# Interface mutations in a minibinder against a DUF2384 domain-containing protein

The target was a DUF2384 domain-containing protein from unclassified Betaproteobacteria: MNFDSMPAVLTHPIHADIGGSKVSLARLAELLALPRVPKAERDLPEIVARRVAPEAIYRLIDAGIAARYLEFIIPPRTLSHRKHRGERLTLDESDRAVRAARLLALADTIFGDHTKALVWLSAPASQFAGKSAFELMVSEAGARLVEEALLRVDEGYFA

The starting design was a minibinder of 73 residues: SLEEDFRRGKEMLERMNPEQRAAFLREFRRFIEAREAAAAAAGDDEDDEEEEEELEDLEYLYLSLVKAADELN

A model of the two together, with the target as the first chain:
């Protein structure tokens, strides 16, 4: 009943007044191949500083981010080299990987459905000047706009 | 050669639909993983440098074909 009276975008999980970020830390650990689930988002700077394993990129591909969008994190030849030499991503590559994973995890929570999250992130949108959220996340400024848009979806018309 | 392997793989992908492309890439990934597991079981004191380069090239081929499939889809 109540779902019939709400736009599909507004039928997803309640926003984060339940004591924190809408970013699932367990989902972040899965997407980034972390050895343990972070205690809070404030732990992410240390995760970046310790650098992320290259397996994270393969997990992001498996999660449905097209490879062309992941090239901003690390070029394919470089990724292959790092994987097979047992090297971690650099600090900058790790920061970009965390950015992508964080936006996907946030969308997963807000939509309550991974497929719906991917559809939203992939769709060209007028609020993004005809670009998709995936196209915007290649820059820090674009990623911030995507996060703001996701939070508006979660909070409804007025946050 | 890596270039020839990519050309052949891309030609195969061109004949597939998106679902078939995904299945092909999953099997290619499993093939690489099997090669990695066999290398690990053989130990560290064999021709590791040459095998590592071969595995690195296979991984790059995989990533290149993933990108090609995304473009075809």
């Amino acid at each position: 009943m109540n779902f019939d009276s709400m736009p599909a975008v507004l039928t997803h999980p309640i926003h984060a007044d339940i004591g924190g970020s809408k970013v699932s830390l367990a989902r972040l650990a899965e997407l980034l191949a972390l050895p343990r689930v972070p205690k809070a988002e404030r732990d992410l700077p240390e995760i970046v500083a310790r650098r992320v394993a290259p397996e994270a990129i393969y997990r992001l591909i498996d999660a449905g981010i097209a490879a062309r969008y992941l090239e901003f994190i690390i070029p394919p030849r470089t990724l292959s080299h790092r994987k097979h030499r047992g090297e971690r991503l650099t600090l900058d590559e790790s920061d970009r990987a965390v950015r992508a994973a964080r936006l996907l995890a946030l969308a997963d929570t807000i939509f309550g459905d991974h497929t719906k999250a991917l559809v939203w992130l992939s769709a060209p949108a007028s609020q993004f000047a005809g670009k998709s959220a995936f196209e915007l996340m290649v820059s820090e400024a674009g990623a911030r706009l995507v996060e703001e848009a996701l939070l508006r979806v979660d909070e409804g018309y007025f946050a | 050669s890596l270039e020839e392997d990519f050309r052949r793989g891309k030609e195969m992908l061109e004949r597939m639909n998106p679902e078939q492309r995904a299945a092909f890439l999953r099997e290619f990934r499993r093939f690489i993983e099997a090669r990695e597991a066999a290398a690990a079981a053989a130990g560290d004191d064999e021709d590791d440098e040459e095998e590592e380069e071969e595995l690195e090239d296979l991984e790059y081929l995989y990533l290149s074909l993933v990108k090609a499939a995304d473009e075809l889809n």

The site was largely helical and ran from target Y58 to R85. One end was polar and basic, formed by R77, S80, H81, K83 and H84. Y58, P76 and L79 offered a more hydrophobic middle, and A66, A67 and E71 lay at the other end. The binder presented mainly its third helix, with R29 and E36 reaching in from the second.

All structures were modelled, and computation rather than experiment decided whether a mutation strengthened binding, weakened it or left it intact. Each mutant was made from, and compared with, the best design so far, here called the template. Mutations always refer to the binder.

## The target face from R77 to H84

The first mutant was R29H/E56R. Binder R29 had rested against target Y58, while E56 had packed on target S80, H81 and H84, with a hydrogen bond to H81 and a backbone hydrogen bond to S80. The pair was expected to reduce affinity greatly. No reliable binding pose emerged, so the mutations could not be told apart, although an arginine in place of an acid seemed ill suited to this basic surface.

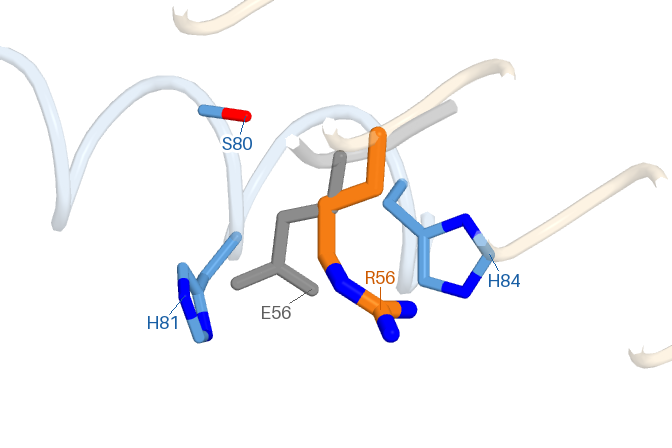
E56R beside target S80, H81 and H84, with the old side chain in gray, the new one in orange and target residues in blue. These views use one predicted model apiece and draw its polar contacts as dashes; the description keeps to bonds found in a majority of the models.

E52D/D57M altered two other acids, of which E52 had touched target H84 and D57 had formed a salt bridge with target R77. Predicted affinity was essentially unchanged, and the template was retained. D52 made no lasting contact and M57 only grazed R77, suggesting that neither original interaction contributed much.

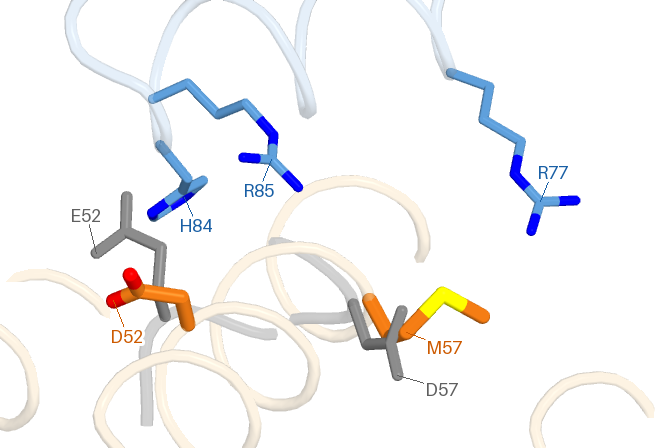
E52D and D57M with target R77, H84 and R85.

E56Y changed only the glutamate that lay against target S80, H81 and H84. This mutant was predicted to bind far more weakly, and it could not be placed on the target with confidence. A single substitution here was therefore enough to unsettle the model, perhaps because the carboxylate was needed beside H81.

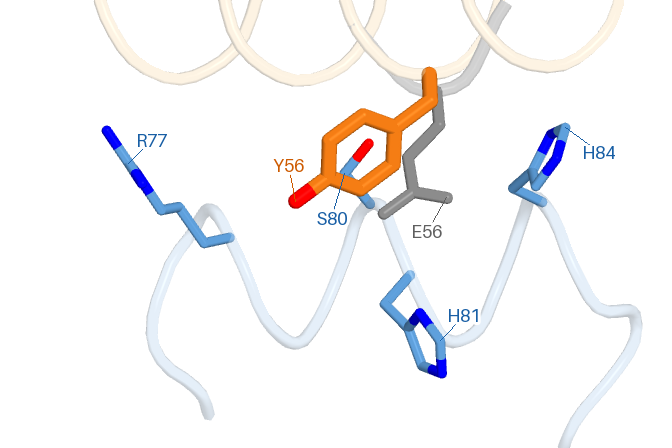
E56Y with target R77, S80, H81 and H84.

## Binder positions 67 and 56

K67I replaced a lysine that had packed against target E71 and formed a salt bridge with it. The mutant was predicted to bind much more tightly and became the template. Isoleucine packed on target A67, R68, L70 and P76, while binder D70 gained packing on A67 and a hydrogen bond to the R68 backbone. Covering this largely nonpolar patch was probably worth more than an ion pair that had to compete with water.

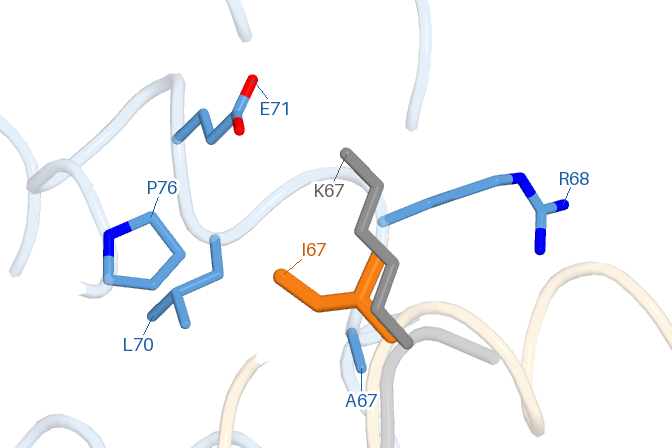
K67I with target A67, R68, L70, E71 and P76.

In the new template, binder E56 still packed on target S80 and H81 and was hydrogen-bonded to both. Changing it by E56F was expected to cause a large loss of affinity. The ring lay against R77, S80, H81 and H84, and the backbone bond to S80 survived, but the bond to H81 was gone, as was the salt bridge from binder D57 to R77. Broader packing apparently could not replace the polar interaction.

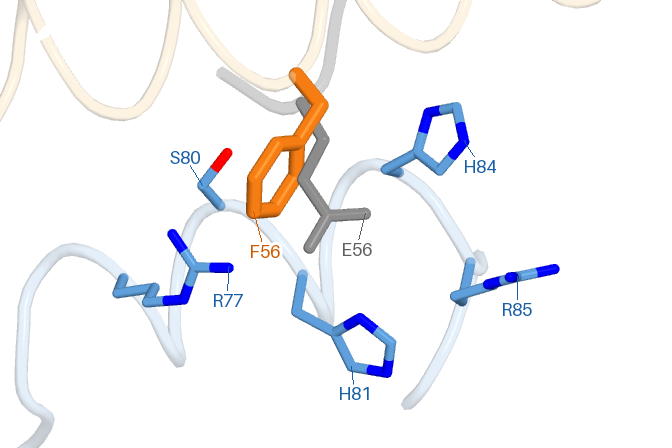
E56F with target R77, S80, H81, H84 and R85.

E56G removed the same side chain from target S80 and H81 altogether. Predicted binding was again much weaker. Glycine kept only the backbone bond to S80, and although binder E52 moved onto target H84, binder E36 lost its hydrogen bond there. Glycine also tends to destabilize helices, but similar results with large and small residues pointed to the missing glutamate as the common cause.

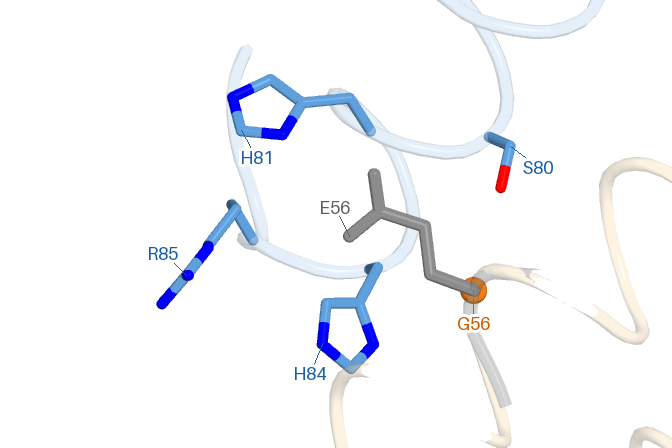
E56G with target S80, H81, H84 and R85.

I67Y put an aromatic ring where isoleucine had touched target A67, R68, L70 and P76. The mutation was expected to reduce affinity. Tyrosine retained A67, R68 and P76 but met E71 instead of L70, so the longer, flatter side chain may have fitted the nonpolar patch less closely.

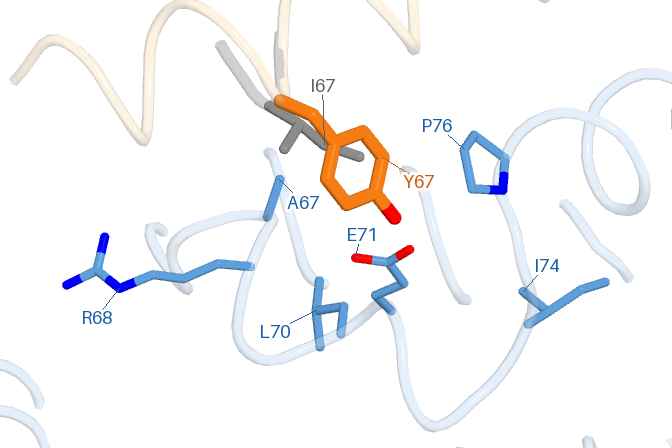
I67Y with target A67, R68, L70, E71, I74 and P76.

## The surface from target Y58 to L79

L63I/D70E changed two positions along the third helix. Binder L63 had packed on target Y58, P76 and L79; D70 had lain against target A66 and A67 and bound R68 through both a salt bridge and a hydrogen bond to its backbone. The mutant was predicted to bind more weakly. E70 preserved the aspartate's interactions and added a bond to the A67 backbone, whereas I63 lost Y58 and binder I67 slipped off P76. Poorer hydrophobic packing was a plausible cause.

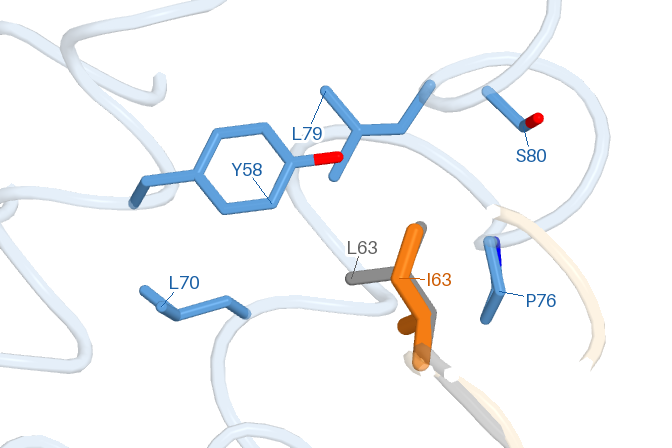
L63I with target Y58, L70, P76, L79 and S80.

L55M/I67A exchanged a leucine that only brushed target H84 and shortened the isoleucine on the A67 patch. Together these mutations were expected to lower affinity. Methionine packed on H84, but the new alanine scarcely reached target A67 and left R68, L70 and P76 untouched. The uncovered patch was the likelier explanation, though neither mutation was tested alone.

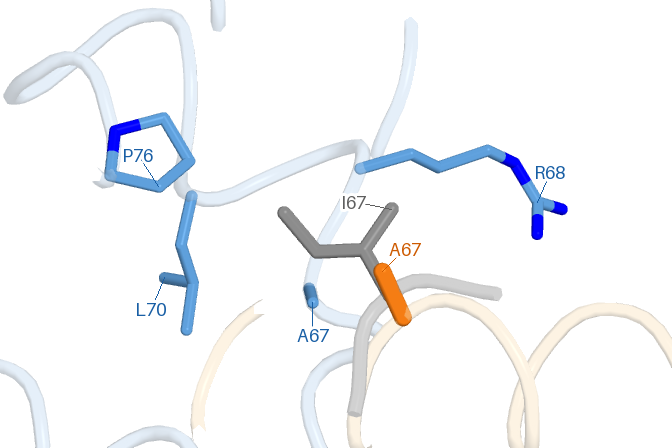
I67A with target A67, R68, L70 and P76.

In E36D/I67T, the isoleucine on that patch was replaced along with a glutamate that had formed a salt bridge to target K83 and a hydrogen bond to H84. Weaker binding was predicted. D36 barely reached H84, T67 made only glancing contacts with target A67, R68 and E71, and binder D70 lost its salt bridge to R68. Both new side chains may have been too short, and either could have accounted for the result.

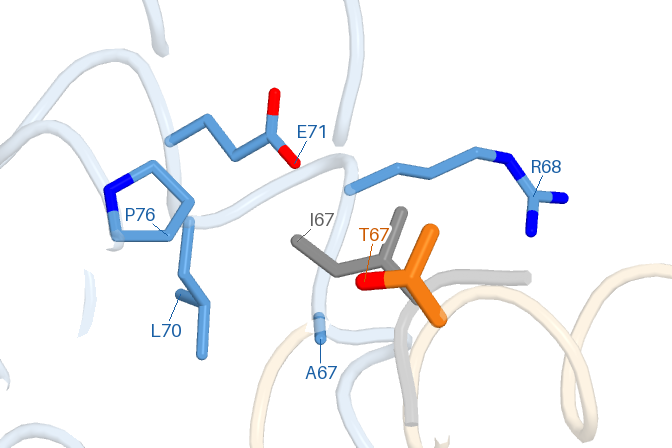
I67T with target A67, R68, L70, E71 and P76.

I67R returned a positive charge to the position from which isoleucine contacted target A67, R68, L70 and P76. It too was expected to reduce affinity. Arginine restored the salt bridge to E71 and still packed on A67 and R68, but lost L70 and P76, while binder D70 no longer paired with R68. As with the original lysine, pairing with E71 seemed a poor exchange for nonpolar contact.

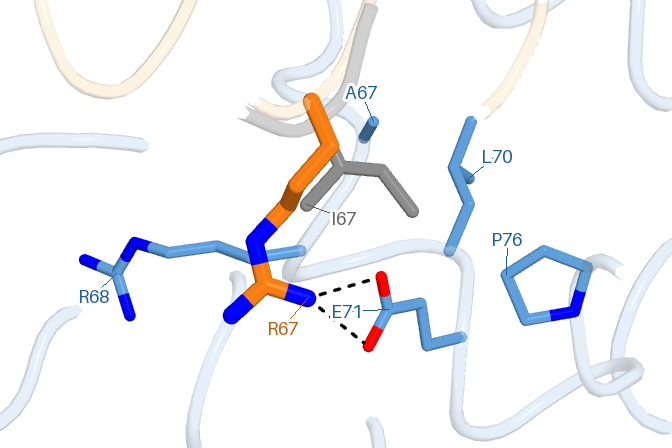
I67R with target A67, R68, L70, E71 and P76.

## Along the binder's third helix

L55V/L63V shortened two leucines, the first at the edge of target H84 and the second on target Y58, P76 and L79. The mutant was predicted to bind about as tightly as the template and was not adopted. V55 made no persistent contact, but V63 kept all the leucine's partners. The pose shifted, bringing binder Y62 and V66 onto target I61 while breaking hydrogen bonds to Y58, S80 and H84. These gains and losses may have cancelled.

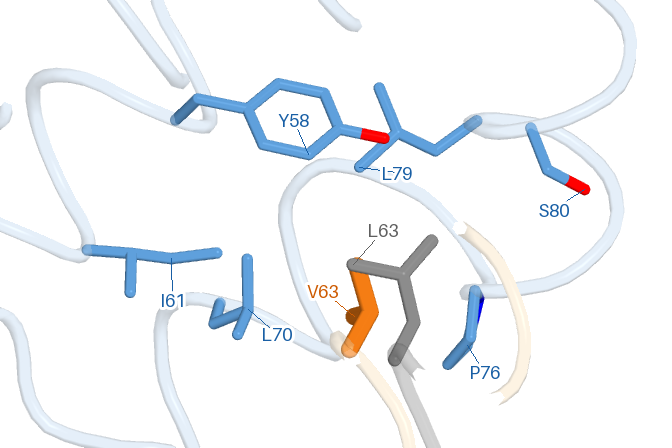
L63V with target Y58, I61, L70, P76, L79 and S80.

E56R was next examined alone, reversing the charge of the residue that bonded to target S80 and H81. A large fall in affinity was predicted. Arginine held the backbone bond to S80 and packed on H84, but lost H81, and the salt bridge between binder D57 and target R77 disappeared. Every replacement at this position had removed the carboxylate, and here repulsion from the basic surface probably added to the cost.

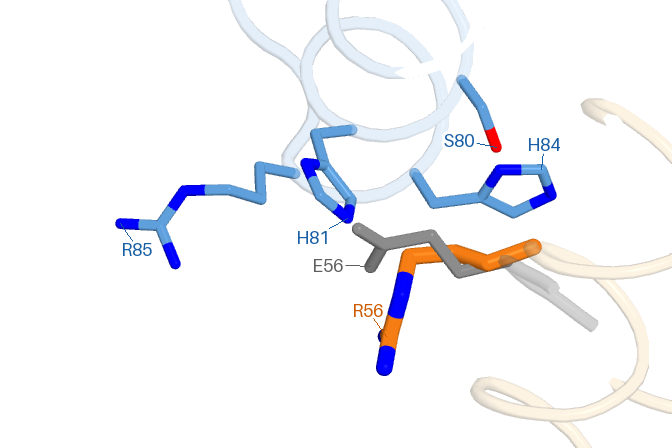
E56R with target S80, H81, H84 and R85.

D70E, also made alone, lengthened the acid that lay on target A66 and A67 and paired with R68. Predicted affinity stayed about level, and the template was kept. Glutamate maintained these contacts and added a hydrogen bond to the target A67 backbone, while binder I67 again left P76. This implicated L63I in the earlier double mutant, possibly through the loss of Y58, which both leucine and valine had reached.

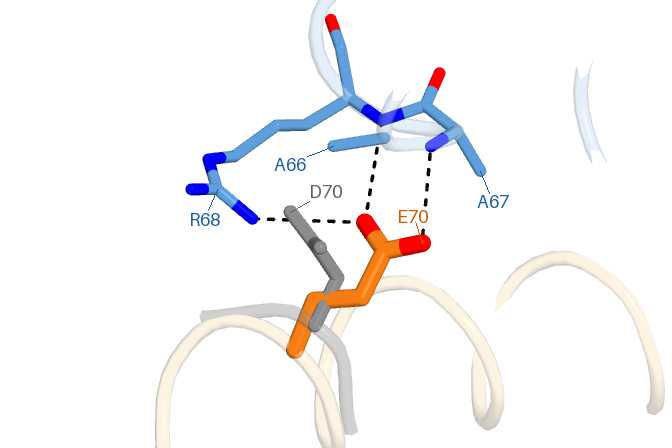
D70E with target A66, A67 and R68.

E59D/V66L shortened one side chain and extended another. Binder E59 had packed on target Y58, S80, K83 and H84, with a hydrogen bond to Y58 and a salt bridge to K83; V66 had only skimmed target I61 and A67. The pair was expected to enhance affinity and was carried forward with K67I as the new template. D59 kept the Y58 and K83 bonds and added one to H84, while L66 packed on I61 and A67. Either gain could have been responsible, and together they apparently outweighed the loss of binder I67's contact with P76 and some contacts of D70.

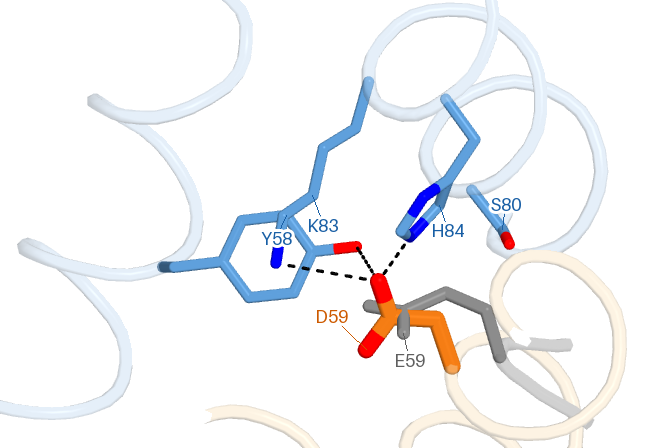
E59D with target Y58, S80, K83 and H84.

## The second helix and its neighbours

A39H changed a second-helix alanine that had no regular contact with the target. It was expected to leave affinity unaltered and was not retained. Histidine made no steady contact either, presumably because the position lay too far from the site.

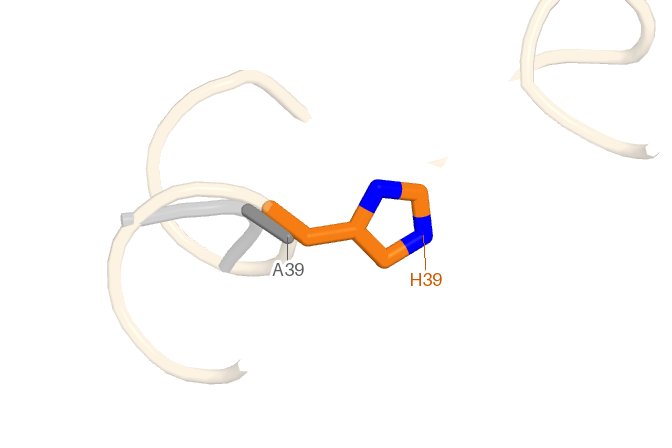
A39H, with no target residue close enough to be drawn.

L55I altered the leucine that lightly touched target H84. The prediction showed no appreciable change in binding, so the template stood. Isoleucine was just as marginal to the interface. Binder D59 exchanged its K83 salt bridge for packing on target S80, and I67 regained P76, shifts that seemed to balance.

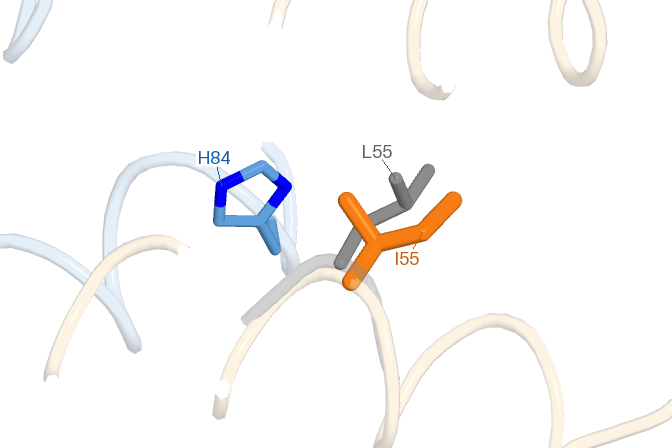
L55I beside target H84.

Y60K/L63E introduced two charges. Binder Y60 had packed on target P76 and R77, with a backbone hydrogen bond to S80, and L63 had covered target Y58, P76 and L79. The mutant was predicted to bind far more weakly and yielded no dependable pose. Burying a carboxylate against nonpolar residues and placing lysine near R77 would both be unfavorable, but their effects were not separated.

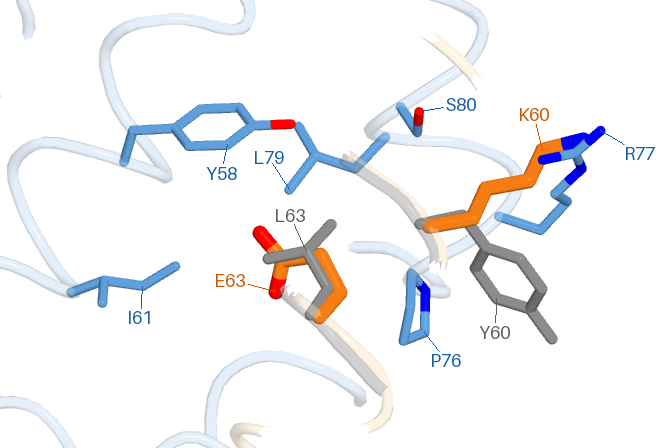
L63E and Y60K, overlaid on the template's pose, with target Y58, I61, P76, R77, L79 and S80.

R29I/E53Q replaced an arginine that, in this template, packed on target Y58 and formed a salt bridge with target D62, together with a glutamate that had no stable target contact. The combination was expected to reduce affinity. Neither new residue engaged the target. Loss of the arginine's interactions was the more probable cause, although removing a negative charge from the binder might also have contributed.

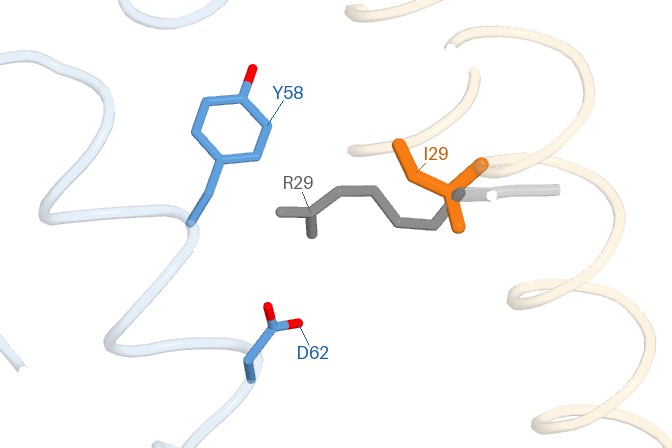
R29I with target Y58 and D62.

## The complete interface

The best design carried E59D, V66L and K67I. It had a confidently modelled interface and was predicted to bind much more tightly than the starting design.

Its sequence was: SLEEDFRRGKEMLERMNPEQRAAFLREFRRFIEAREAAAAAAGDDEDDEEEEEELEDLDYLYLSLLIAADELN

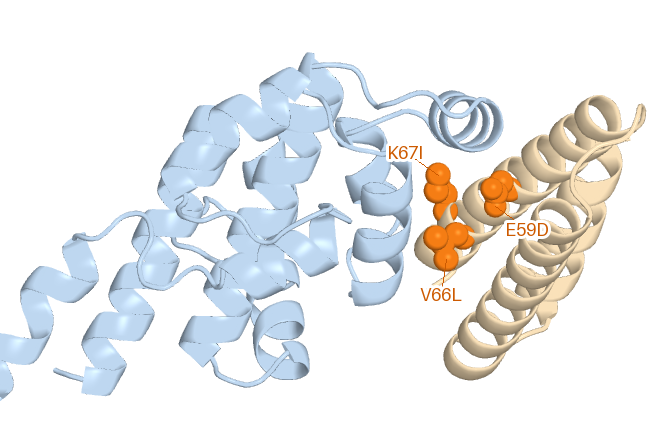
The final complex, with the target in pale blue, the binder in pale orange and side chains that differ from the start as orange spheres.

The predictions favored a helix with acids facing the target's basic end and hydrophobic residues along the rest of the site. Glutamate at binder position 56, bonded to target H81, was the clearest requirement, since aromatic, basic and glycine replacements all brought large predicted losses. Nearby, binder D59 engaged target Y58, K83 and H84, and E36 also bound the last two. In the middle, the models favored keeping binder Y60 on target P76 and R77, an aliphatic residue at 63 that reached Y58, P76 and L79, and R29 against Y58 and D62, though the evidence for these came from double mutants.

At the far end, the preferred arrangement was leucine at binder position 66, on target I61 and A67, and isoleucine at 67, which in the final model packed on target A67 and E71. Either acid served at position 70, opposite target R68. Binder positions 39, 52, 55 and 57 tolerated the substitutions tried, at least in the combinations examined. The predictions argued against removing the carboxylate at 56, charging 60 and 63 together, or giving 67 a basic, aromatic or small side chain, even one that offered a salt bridge.